A minibinder against a KTSC domain-containing protein

The target is a KTSC domain-containing protein from Solirubrobacter: MTTSTTSTRELAHRRNDGLDIRLLWDAETDRVRVALHDAKTGEGFEVEVGPGERALDVFHHPFAYAAFRDAARKRSREYAGAA

The starting design is a minibinder of 94 residues: NNREEELREKVELLKAALEYLKYLIDNEYIIDAMGAIDLIEKIFDELKDAKEFREEIEKLRKEFRKLVEQFKKLKKKKEREKSESEEEEEEQQQ

Predicted complex (target, then binder):
């Protein structure tokens, strides 16, 4: 897997309880995301920092924002299905 | 109707945060669990005047209280384990 070497920059990094959590900024797109890797399960996910959201809030609460995004996506599907 | 949808979104975020708090406690992710508790308390405060979802919010508050009790037990367990390690070192010197 090749990650960008020049366009993506790590703004913050924390490791605790087997979690590796990084705050990443893509300079070309000006997008910020939080990448999480869980060493206990070998799984991970990424959550973008959206409009009106603070990067540090997502960085400190990645699980909550990921769950919120899944819930919002589910509601959008229900809305389209009701039409 | 706009107001009701905004409140619904907050309730859905609260539900999602509670699910992940349970997961965080079960896996002993203490730092993230502390963060999740703070977020949940903030959301409950934002919902304290929301009469439209009062029954559902009360149910979620009860679930939250149970999870906080589980978290306190986890923290106490970690503190006891640390104290026991320190006691074992002292006993070996005697």
């Amino acid at each position: 897997m090749t990650t960008s070497t020049t366009s993506t920059r790590e703004l913050a990094h924390r490791r605790n309880d087997g979690l590796d959590i990084r705050l990443l900024w893509d300079a070309e797109t000006d997008r910020v995301r939080v990448a999480l890797h869980d060493a206990k399960t070998g799984e991970g996910f990424e959550v973008e920092v959206g409009p009106g959201e603070r990067a540090l809030d997502v960085f400190h609460h990645p699980f909550a924002y990921a769950a919120f995004r899944d819930a919002a996506r589910k509601r959008s599907r229900e809305y389209a299905g009701a039409a | 109707n706009n107001r009701e949808e905004e409140l619904r979104e907050k309730v859905e975020l609260l539900k999602a945060a509670l699910e992940y708090l349970k997961y965080l406690i079960d896996n002993e992710y203490i730092i993230d669990a502390m963060g999740a508790i703070d977020l949940i308390e903030k959301i409950f405060d934002e919902l304290k005047d929301a009469k439209e979802f009062r029954e559902e919010i009360e149910k979620l508050r009860k679930e939250f209280r149970k999870l906080v009790e589980q978290f306190k037990k986890l923290k106490k367990k970690k503190e006891r384990e640390k104290s026991e390690s320190e006691e074992e070192e002292e006993e070996q010197q005697q």

The site has two kinds of surface. A largely helical stretch of the target presents the rings of His61, Phe63, Tyr65 and Phe68, interspersed with the small Ala64 and Ala67. Beside it, target strands and loops surround Leu19 with the polar groups of Arg14, Asn16, Asp17, Asp38 and Lys40.

Every structure and binding outcome here is computed rather than measured. Each variant of the binder is compared with the parent sequence, meaning the best design so far. At first this is the starting design, which cannot be placed on the target with confidence.

Together, Y23M and Y29R make the design a poorer predicted binder. They remove two aromatic rings, leaving a flexible methionine in the first helix and a positive charge in the following loop. Neither design has a dependable position on the target, so no contact explains the loss.

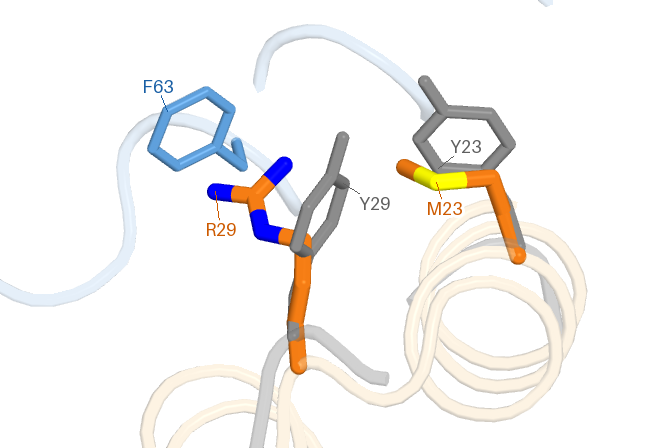
Y23M and Y29R with target Phe63, the old binder laid onto the new pose, showing old side chains in gray, new ones in orange and target residues in blue. Throughout, dashed lines are the polar contacts of just the one model drawn; the discussion ignores those that don't recur across predictions.

The pair N27R and D32R is predicted to be detrimental to binding. Arginines replace an amide in the first helix and an acid in the second, making the binder more positive. With its placement still uncertain, the effects of charge and size cannot be separated.

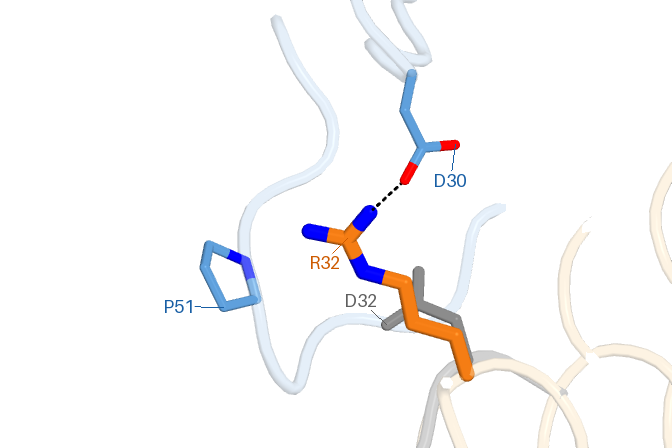
D32R with target Asp30 and Pro51, the old binder laid onto the new pose.

What Y29I does to modelled binding is reduce it. Isoleucine keeps a hydrophobic group in the binder's loop but lacks the ring and hydroxyl of tyrosine. No contacts can be assigned, but this single change suggests that hydrophobicity alone is not enough here.

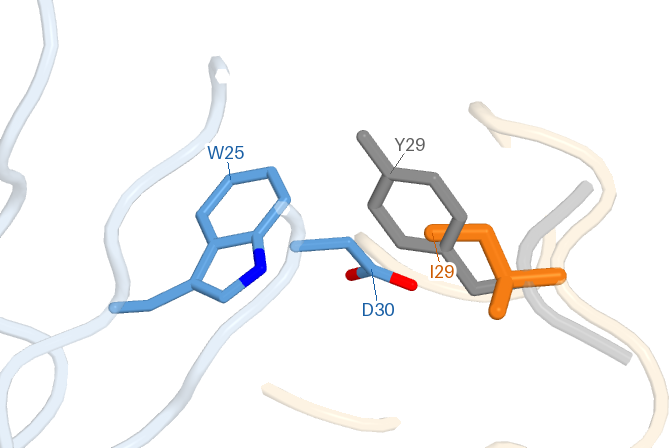
Y29I with target Trp25 and Asp30, the old binder laid onto the new pose.

Combining Y29F with D32E impairs predicted binding. Both changes are conservative: the loop loses a hydroxyl, and the acid in the second helix grows by one methylene. The model is too uncertain to show which matters.

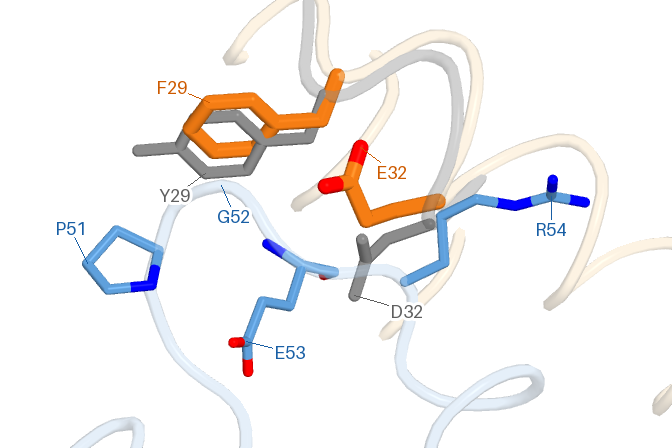
Y29F and D32E with target Pro51, Gly52, Glu53 and Arg54, the old binder laid onto the new pose.

Under I31L, interaction with the target is expected to be disfavoured. The change only moves a side-chain branch near the start of the second helix. Shape may therefore count at this position, although no reliable contacts confirm it.

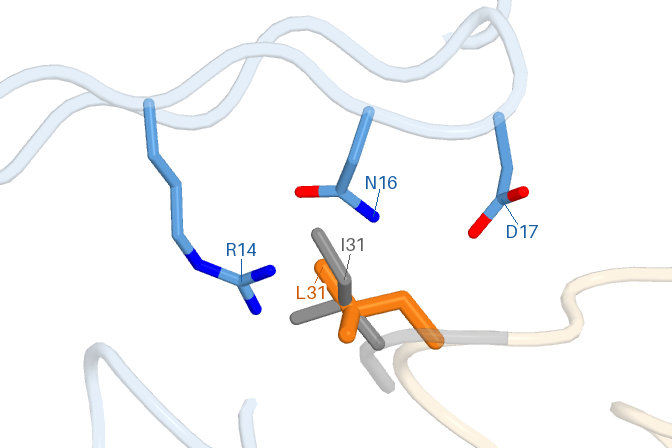
I31L with target Arg14, Asn16 and Asp17.

For Y29R with G35N, computed binding is down. The binder's loop again trades its ring for a charge, while a glycine in the second helix gains an amide side chain. Either could be costly, and the unsettled geometry does not decide between them.

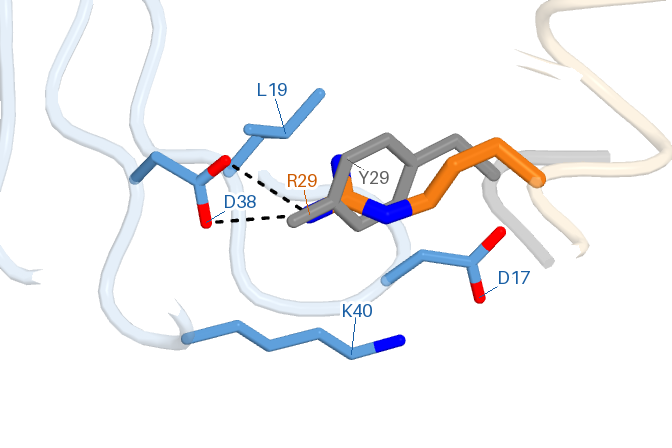
Y29R with target Asp17, Leu19, Asp38 and Lys40.

Y29W and I31V together give a poorer binder in the prediction. The loop ring grows, and the branched residue in the second helix loses a carbon. Keeping an aromatic group is insufficient in this combination, for reasons the model leaves open.

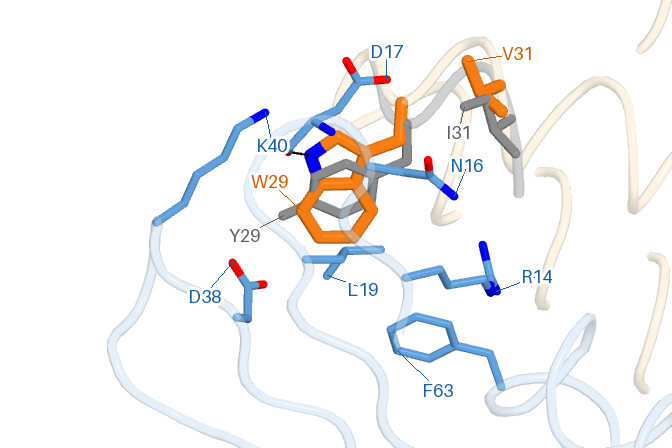
Y29W and I31V with target Arg14, Asn16, Asp17, Leu19, Asp38, Lys40 and Phe63.

I30V is predicted to be about neutral for binding. The start of the second helix appears to tolerate a smaller branched side chain, but the binder still has no well-defined placement. The change is not carried forward.

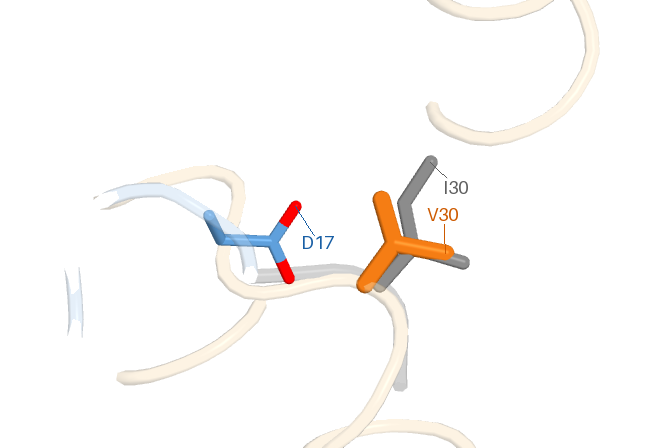
I30V with target Asp17.

The effect of L24Y with Y29D is to reduce modelled binding. The first helix gains a ring, while the loop exchanges its own for a short acid. There are no trustworthy contacts from which to assign a cause.

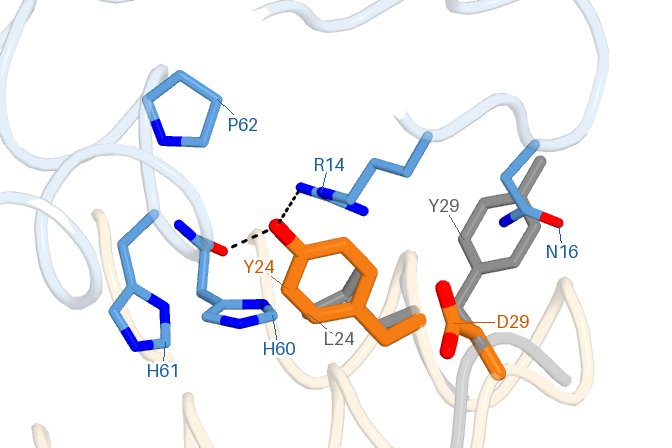
L24Y and Y29D with target Arg14, Asn16, His60, His61 and Pro62, the old binder laid onto the new pose.

Y20M together with D32Q impairs computed binding. A flexible chain replaces a ring in the first helix, and a neutral amide replaces the acid in the second. The complex remains too poorly defined to explain the result.

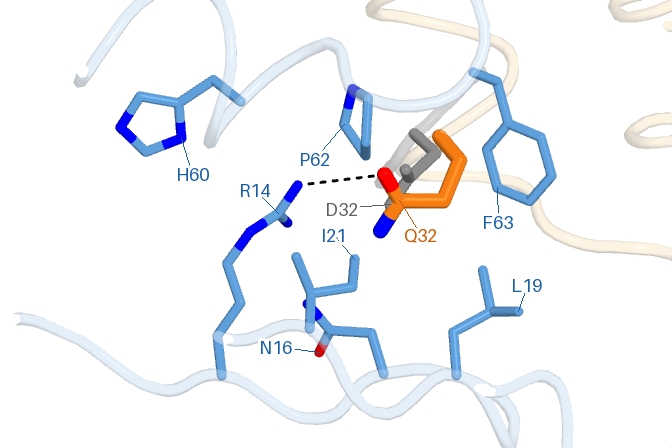
D32Q with target Arg14, Asn16, Leu19, Ile21, His60, Pro62 and Phe63.

With A16L and L39S, the predicted interaction is disfavoured. One adds hydrophobic bulk to the first helix and the other removes it from the second. Crowding and lost packing are both plausible, but neither is established. The starting design remains the parent sequence.

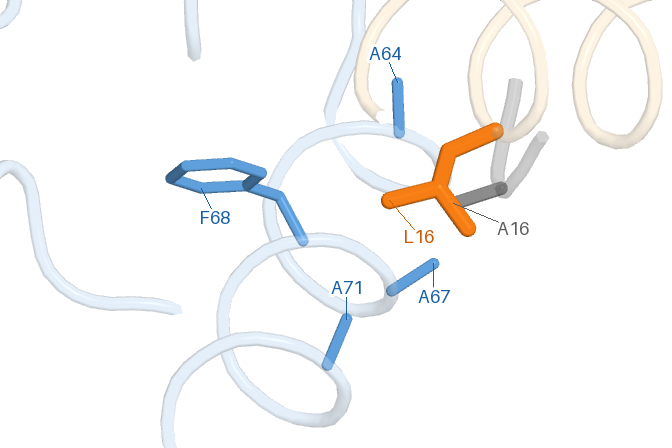
A16L with target Ala64, Ala67, Phe68 and Ala71.

For E12N, predicted binding is up. The binder now takes a credible position on the target, with its Asn12, in the first helix, resting against target Phe68. A shorter, neutral side chain may suit this aromatic surface better than a carboxylate, which is costly to withdraw from water. This is an inference, since the contacts of the old glutamate are unknown. E12N enters the parent sequence.

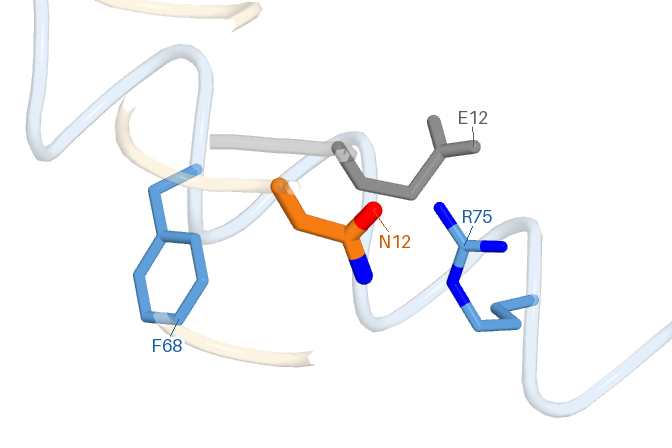
E12N with target Phe68 and Arg75.

Y23H and Y29F make this parent a far poorer predicted binder. Before the changes, binder Tyr23 lies against target Phe63, and binder Tyr29 nestles among target Asp17, Leu19 and Lys40. Afterwards the binder can no longer be placed reliably. Histidine offers a smaller, more polar ring, and phenylalanine lacks a hydroxyl for polar neighbours, so either change could contribute.

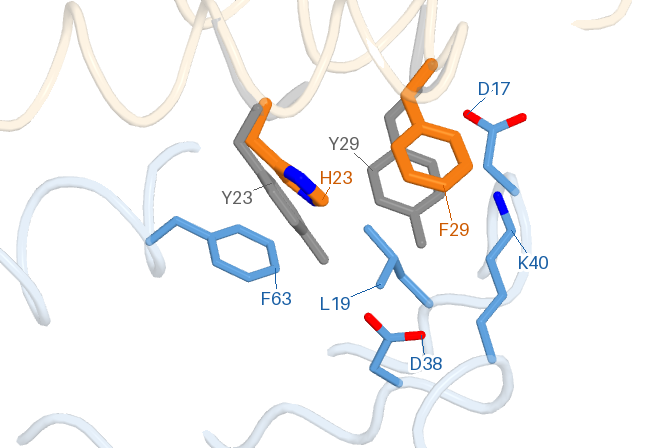
Y23H and Y29F with target Asp17, Leu19, Asp38, Lys40 and Phe63, the variant laid onto the earlier design's pose.

L13W with Y20F is expected to be detrimental to binding. In the parent's first helix, Leu13 meets target Phe68, while Tyr20 meets target Phe63 and Ala67. The variant loses this defined arrangement. Tryptophan may be too large for the space leucine fills, though the missing hydroxyl cannot be ruled out.

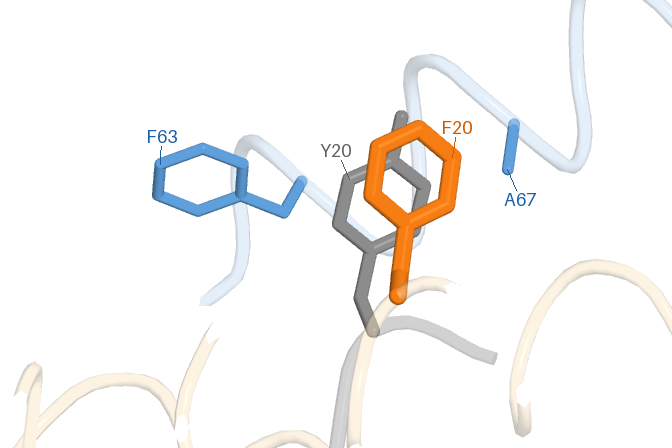
Y20F with target Phe63 and Ala67.

What Y23H and D32T do to computed binding is reduce it. Binder Asp32 forms a salt bridge with target Arg14 and a hydrogen bond with target Asn16, although it also lies near the like charge of target Asp17. Threonine would remove that repulsion but forfeit the salt bridge, while histidine shrinks the ring facing target Phe63. The placement becomes uncertain again, and either loss might be responsible.

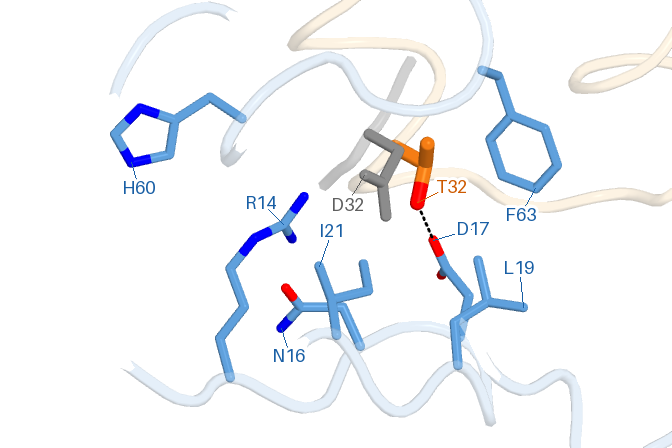
D32T with target Arg14, Asn16, Asp17, Leu19, Ile21, His60 and Phe63.

Y20A combined with D32E greatly improves predicted binding. Binder Ala20 sits against target Phe63 and Ala64, where tyrosine touched Phe63 and Ala67. Binder Glu32 keeps the salt bridge to target Arg14 and the hydrogen bond to target Asn16. It remains near the charge of target Asp17, but adds a backbone hydrogen bond to that residue and packing against target Leu19 and Phe63. Binder Ile31 also comes to rest on target Asp17.

The smaller residue may let the first helix settle while the longer acid reaches nonpolar surface. Neither change is tested alone, and D32E belongs to an earlier, poorer variant with Y29F, so the credit goes to the pair in this background. Both enter the parent sequence.

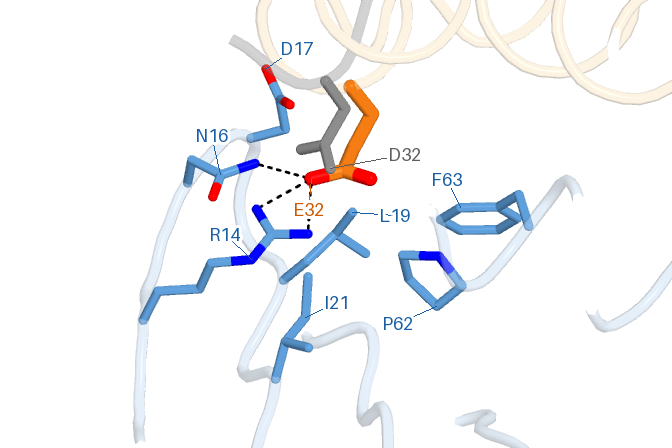
D32E with target Arg14, Asn16, Asp17, Leu19, Ile21, Pro62 and Phe63.

Under L24E and A36S, the modelled interaction is essentially unaffected. Binder Glu24 touches target Phe63 as leucine does, presumably through its methylenes. Binder position 36, in the second helix, only grazes target His61 as either alanine or serine. Binder Tyr29 gains contact with target Phe63 without a net benefit, and neither change is kept.

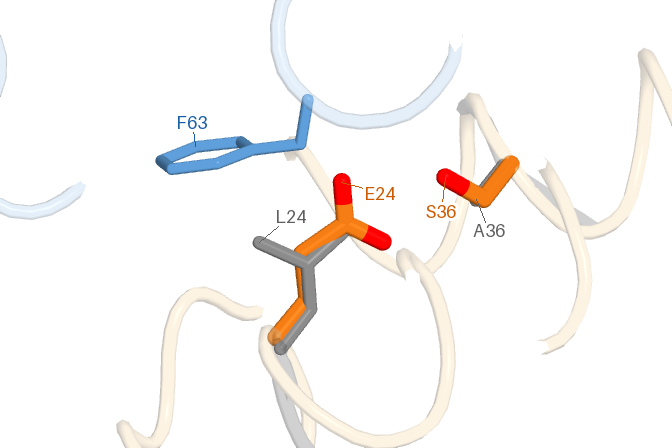
L24E and A36S with target Phe63.

The best design carries E12N, Y20A and D32E, and has a confidently modelled interface and far better predicted binding than the start: NNREEELREKVNLLKAALEALKYLIDNEYIIEAMGAIDLIEKIFDELKDAKEFREEIEKLRKEFRKLVEQFKKLKKKKEREKSESEEEEEEQQQ

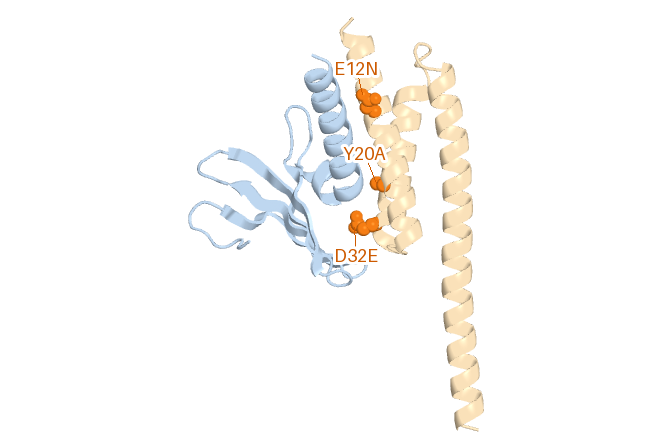
The final complex, with the target in pale blue, the binder in pale orange and the side chains changed by E12N, Y20A and D32E as orange spheres.

The predictions favour a binder whose first helix covers the target's aromatic surface with mostly compact side chains. Binder Asn12, Leu13 and Ala16 gather around target Phe68, while binder Ala20, Tyr23 and Leu24 gather around target Phe63. Position 24 appears to tolerate glutamate. From the binder's second helix, Gly35 makes a backbone hydrogen bond to target His61, and Leu39 rests on the same residue.

On the polar side, they favour tyrosine at binder position 29, which combines packing with a hydrogen bond to target Asp38. Binder Ile30 and Ile31 make backbone hydrogen bonds to target Asp17. An acid at binder position 32 engages target Arg14 and Asn16, and does best as glutamate accompanied by binder Ala20.

The predictions argue most directly against glutamate at binder position 12, isoleucine at 29 and leucine at 31. Every variant that replaces binder Tyr23 or Tyr29, enlarges position 13 or 16, or removes the negative charge at 32 also fares worse, though most of that evidence comes from paired changes.